Reading the interface of a minibinder for a Streptomyces F420 reductase

The target is an NADPH-dependent F420 reductase from Streptomyces, possibly a single domain of it. Its binding site combines an accessible strand edge with a largely hydrophobic surface of helices and loops.

Target sequence: GPPPLAPLLAYGGPAPRGPPPAAPAAQAELSVLMVPYASVRGLLPPAAVQDKVLVDATNAFSGGGKPADLGGRASSELVAEWYPGARVVKSLNTMHFETLAVAGGTPRKKSKGSTAEGERLAHFTAGDDDKAKEIVAGIIADLGFAPVDTGSLHSGGILQQPGGPLFNRPLTEAQALAWISH

Starting binder, 67 residues: SREERIRHLHQALMMLTGLQELAEKIATDGKFDTPEGRAEFARLHKDLMDFLAAHPDPDIKFVDARA

The predicted pose of the binder on its target:
Amino acid sequence: GPPPLAPLLAYGGPAPRGPPPAAPAAQAELSVLMVPYASVRGLLPPAAVQDKVLVDATNAFSGGGKPADLGGRASSELVAEWYPGARVVKSLNTMHFETLAVAGGTPRKKSKGSTAEGERLAHFTAGDDDKAKEIVAGIIADLGFAPVDTGSLHSGGILQQPGGPLFNRPLTEAQALAWISH
Amino acid sequence: SREERIRHLHQALMMLTGLQELAEKIATDGKFDTPEGRAEFARLHKDLMDFLAAHPDPDIKFVDARA
């Protein structure tokens, strides 16, 4: 169909230069894709993400809201082909906005200070670079969620992407681990 | 502070997820591909970009398209 998301791609990034040392591009350890899946190919020169962690939070849909037909491939495997130096991690893609609004963030009532494992919902990591997954897992934990590793970019990606069993399923860590170990 | 960073990252994730859900509806459901739907997307996109500019994270770069 038409590219109805063209306005999404036309917005120039606010890449500030100068005084804030907190966010110069040379210091960023990872990048998170903000664009729809259909816009990922050609978004960046591959050199811009060479050897960097690239978090694929996108969801591949086709017309009518159906999961995209990728011929048995995980959508993030295609992202890895398009950016063949990036350390791609599929993550942050499975949780509906309304669930995010009431989960994660600052620990509830200081239960984080003692125990919070039973109350935290899972976010997942799929990828072929274990150290990249560890980095993303740290961000997931910082966000107040339980990180759960789903495995390779192929097999884990299939579990996480639209049409997969983890997509749009709010699971606690225990529920997620029980499901995955099955 | 670490708590402020967490709040800002969580807010950014919420805004990004909401923006992507609307983009997916616009792309896949013609009822949302209207001037009103696209204007709402533009507003949410601007809100997210303004938020990220106001609260830059030292380690995380959110990647957007160039105009």

Every structure and binding outcome here is computed, and none is measured.

The binder's first helix lays L13, M14 and T17 around target L100. Its second helix reaches target L8, Y11 and M34, while its strand pairs with the backbone of target L30, V32 and M34. Each variant is made from the working design, the best so far, and compared with it.

After I26M, the modelled interface is plausibly as stable as before. Neither side chain at this first-helix position holds a steady target contact. The binder shifts and its L52 leaves target M34 at no evident cost. The working design keeps I26.

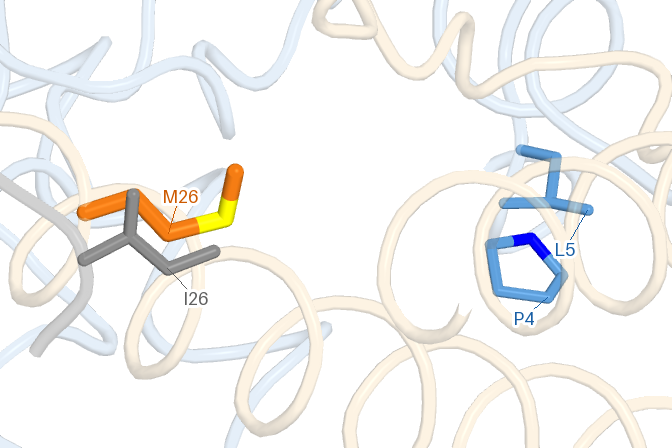
I26M is shown with target P4 and L5, with the old side chain gray, the new one orange and the target blue. Each close-up shows one of several predicted models, with close polar atoms joined by dashes; the text counts only contacts that most of the models share.

The V63I variant is predicted to bind about as well as the working design. The larger strand residue keeps the backbone hydrogen bonds to target V32 and M34 and the packing against L43 and L44. It also reaches target S31 and L33, without apparent benefit, so valine stays.

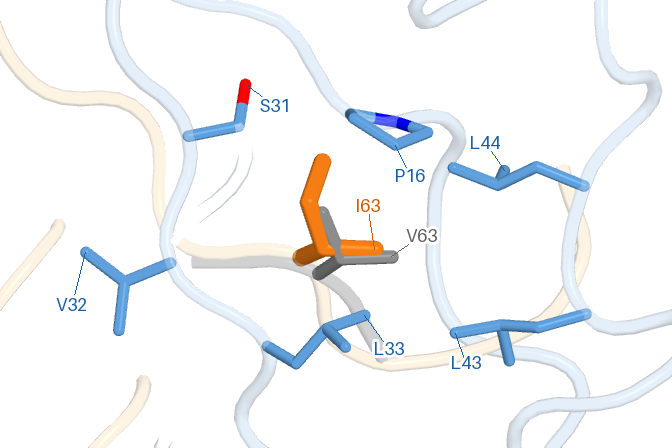
V63I appears with target P16, S31, V32, L33, L43 and L44.

With D64V, predicted binding moves upward. Aspartate in this loop rests against target M34, whereas valine only grazes M34 and V35. The binder resettles: its L48, L52 and F62 leave target M34, its L13 and A23 meet target L143 and P36 respectively, and its Q20 hydrogen-bonds to the backbone of target A57. Removing a charge beside methionine may favor this arrangement. D64V is carried forward.

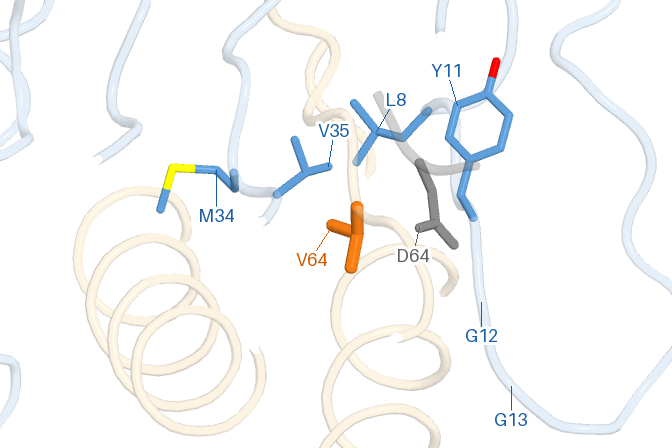
D64V appears with target L8, Y11, M34 and V35.

For Q20Y, computed affinity declines steeply. Glutamine in the first helix lies against target M34 and hydrogen-bonds to the backbone of V35 and A57, while tyrosine keeps only the V35 bond. The pose shifts, and binder H10 loses target A103 and F145. The rigid ring probably cannot fit where the slender amide does, and Q20 stays.

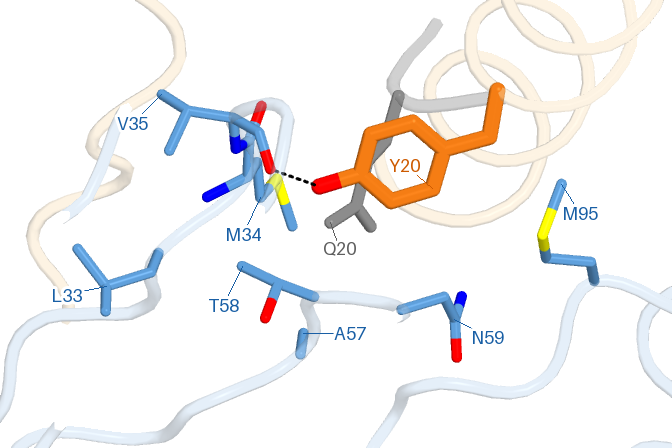
Q20Y appears with target M34, V35 and A57.

Made in the D64V background, V63I probably impairs recognition of the target, according to the model. Isoleucine keeps valine's contacts and adds target P19, but the binder moves, its R5, I6 and H10 losing target D142, G105 and F145 respectively. These distant losses may explain why a previously neutral mutation now has a cost. It is dropped.

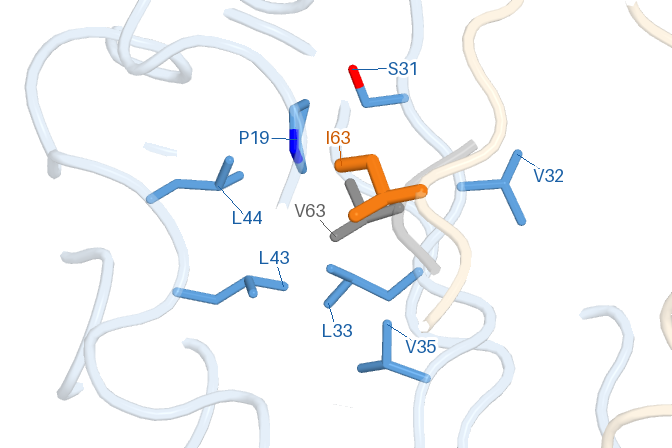
V63I appears with target P19, V32, L33 and L44.

After G18R, the modelled interface is plausibly more stable. Glycine hardly reaches target F97, whereas arginine lies against the ring. Binder R7 also gains target T106, and binder L13 gains target L92. Covering the aromatic surface may help, as may replacing a flexible glycine within a helix. G18R joins the working design.

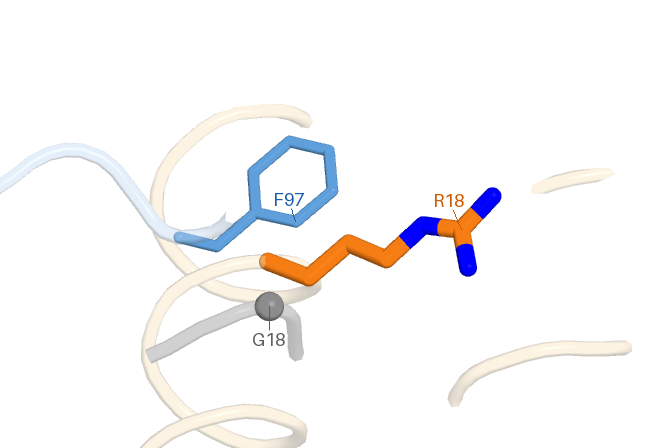
G18R appears with target F97.

The A67S variant is expected to bind about as well as the working design. Neither residue at the binder's tail engages the target steadily, and the loss of contact between binder R7 and target T106 seems unimportant. A67 stays.

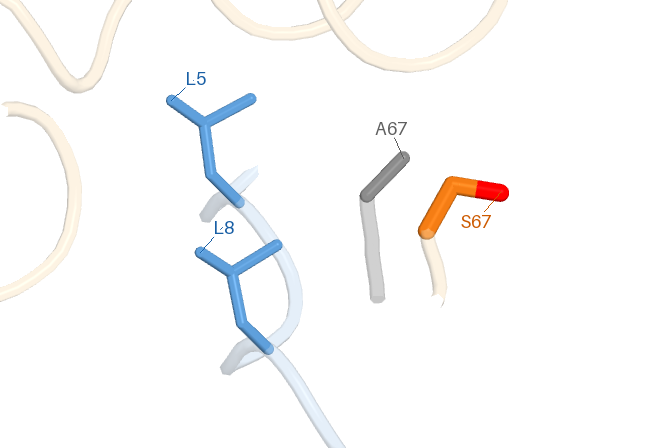
A67S appears with target L5 and L8.

With L13M, predicted binding moves neither up nor down. Methionine keeps target L92 and L143 but gives up L100, and binder R7 again leaves target T106. This hydrophobic patch apparently accepts either nonpolar side chain, and leucine is retained.

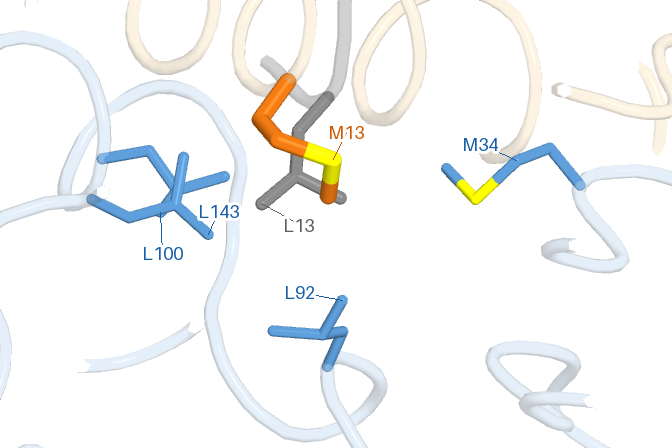
L13M appears with target M34, L92, L100 and L143.

For R7V with L52F, computed affinity shows no real departure from the working design. Valine only brushes target T106, where arginine packed, and either residue at binder position 52 in the second helix scarcely meets target Y11. Both positions look peripheral, and neither mutation is kept.

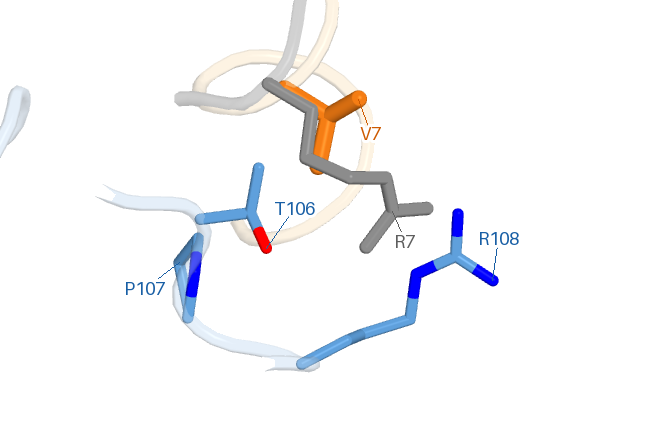
R7V appears with target T106, P107 and R108.

M14V with E24D probably enhances recognition, according to the model. Both shorten first-helix side chains. Valine keeps target L100 and A101 but releases F97, while aspartate keeps target F61 but loses P36 and a hydrogen bond to the Y37 backbone. As the pose shifts, binder H10 gains target A101, binder R5 loses its salt bridge to target D142, and binder Q20 loses its bond to target V35. Mostly lost contacts do not explain the gain, and neither mutation can be credited alone. Both are carried forward.

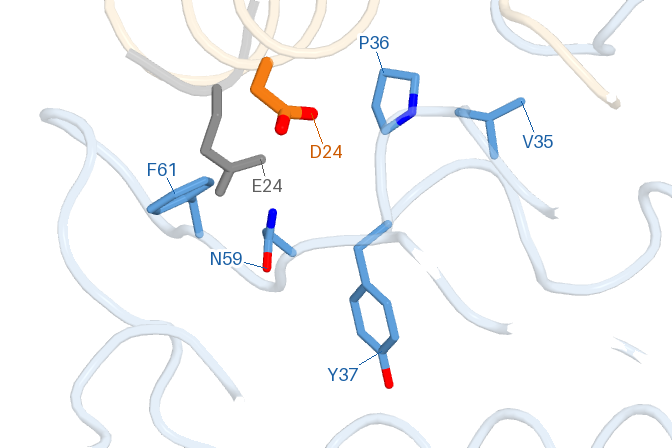
E24D appears with target P36, Y37 and F61.

After K61W, the modelled interface is plausibly as stable as before. Tryptophan keeps target A28 and the backbone bonds to L30 and V32, and spreads onto target P14, A15 and S31. Backbone pairing may matter more here than side-chain coverage. K61 stays.

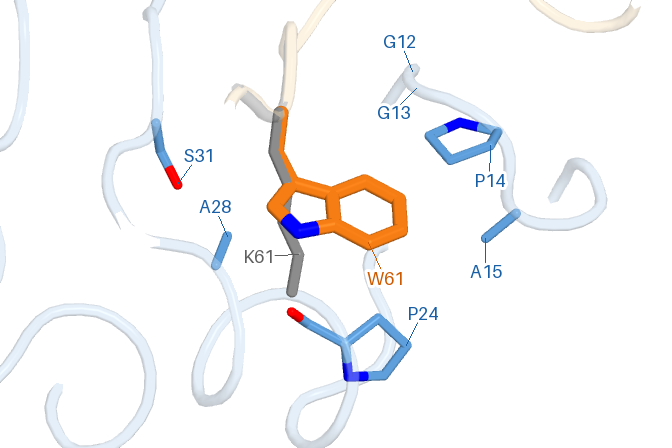
K61W appears with target P14, A15, A28 and S31.

The L16A variant is predicted to be a better binder than the working design. Alanine still touches target M34, as leucine did, and binder F62 moves from target V32 onto M34. A smaller helix residue may leave room for the methionine to settle between the binder's helix and strand. L16A is adopted.

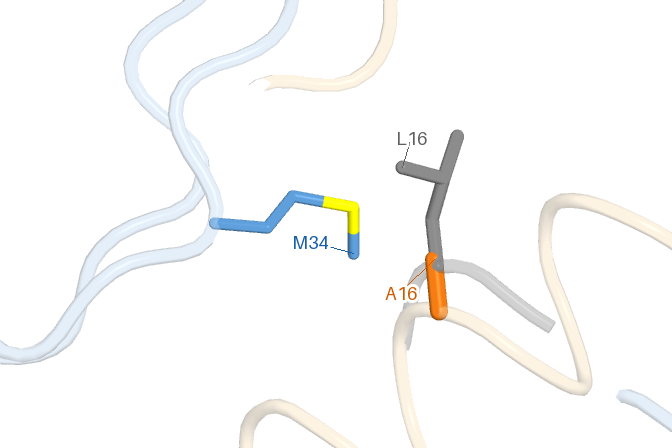
L16A appears with target M34.

With K61I and F62M together, predicted binding holds level. Isoleucine trades target Y11 for S31 while preserving the backbone pairing, and methionine takes over phenylalanine's contact with target M34. The strand seems to tolerate the pair, but the working design is unchanged.

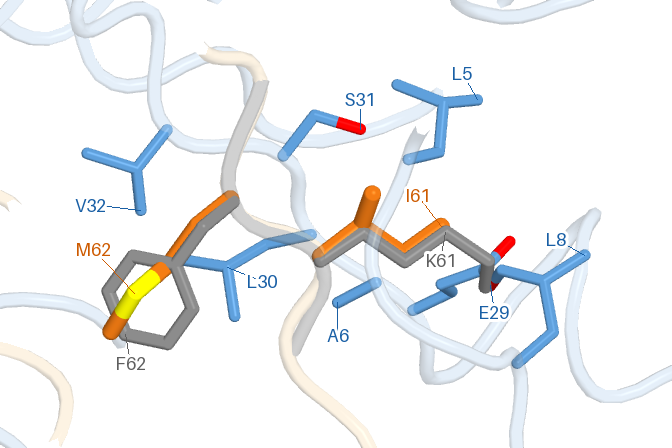
K61I and F62M appear with target L8, L30, S31 and V32.

For A16F with V64A, computed affinity declines. Phenylalanine extends beyond target M34 to V35, A57 and T58, while binder position 64 stays in only glancing contact. The binder shifts, gaining contacts with target L143, but its H10, L13 and Q20 lose target F145, L100 and M34 respectively. Crowding at position 16 would agree with the L16A result, although V64A may contribute. Neither is kept.

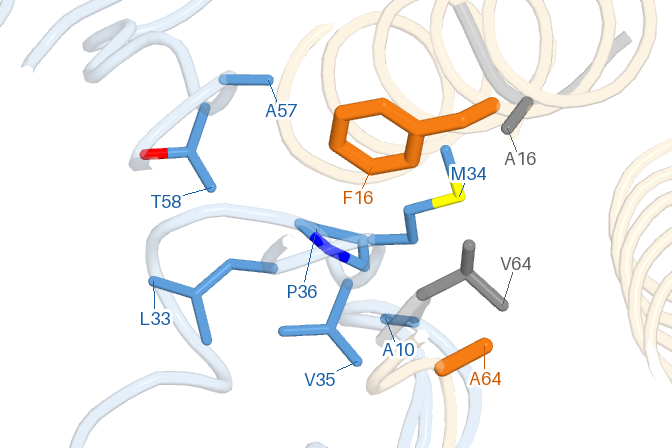
A16F and V64A appear with target M34, V35, A57 and T58.

H10K with V63I probably leaves recognition intact, according to the model. Lysine keeps histidine's hydrogen bonds to the backbone of target L100 and A103 and adds A101, but loses the ring's packing, including that against target F145. Isoleucine adds target S31 and L44. Gains and losses may cancel, and the pair is not adopted.

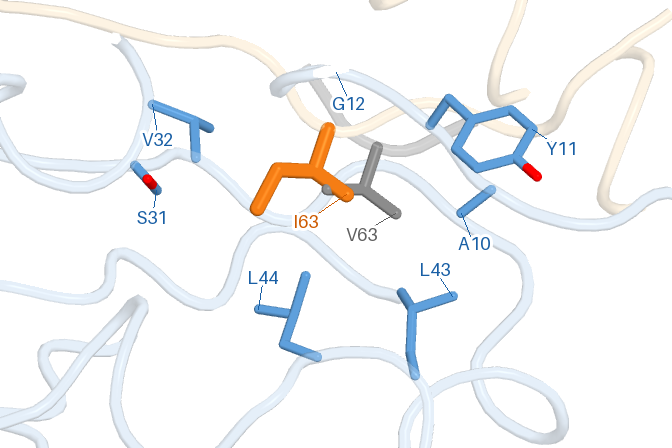
V63I appears with target S31, V32, L43 and L44.

After K61N, the modelled interface is plausibly no more or less stable. Asparagine gives up target Y11 and hydrogen-bonds to S31, while the backbone pairing persists, as it does with tryptophan and isoleucine. Lysine remains.

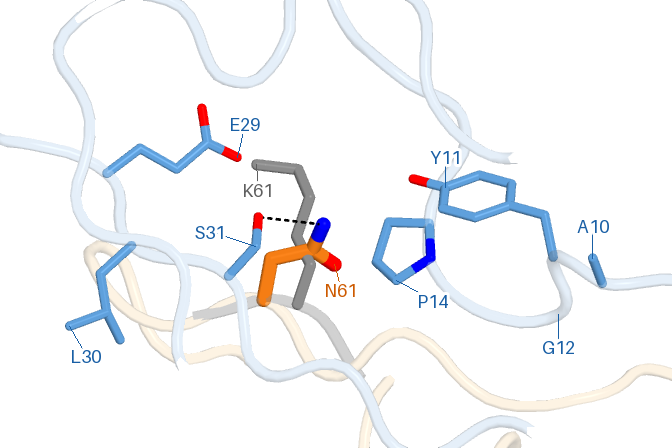
K61N appears with target Y11, L30 and S31.

The best design overall carries M14V, L16A, G18R, E24D and D64V. It is predicted to bind far better than the start, with a confidently modelled interface.

Final sequence: SREERIRHLHQALVMATRLQELADKIATDGKFDTPEGRAEFARLHKDLMDFLAAHPDPDIKFVVARA

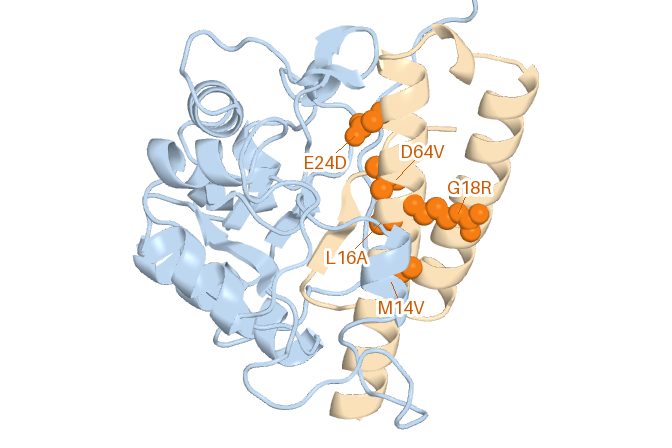
The whole final complex shows the target in pale blue, the binder in pale orange and the side chains that differ from the start as orange spheres.

The predictions favor a binder that holds this target with a helix and a paired strand. Along the helix, they favor nonpolar side chains at 13 and 14 against target L100, arginine over glycine at 18 beside target F97, and a small residue at 16 against target M34. Hydrogen-bond donors at binder positions 10 and 20 reach the target backbone, with glutamine much preferred to tyrosine at 20. Aspartate at 24, against target F61, is supported only together with valine at 14.

On the binder's strand, positions 61 and 63 supply backbone bonds to target L30, V32 and M34. Position 61 accepts varied side chains, 62 suits a sizeable hydrophobic one, and valine is the safer choice at 63 and preferred to aspartate at 64. The features to avoid appear to be bulky rings at binder position 20 and possibly 16, and a negative charge at 64, all close to target M34.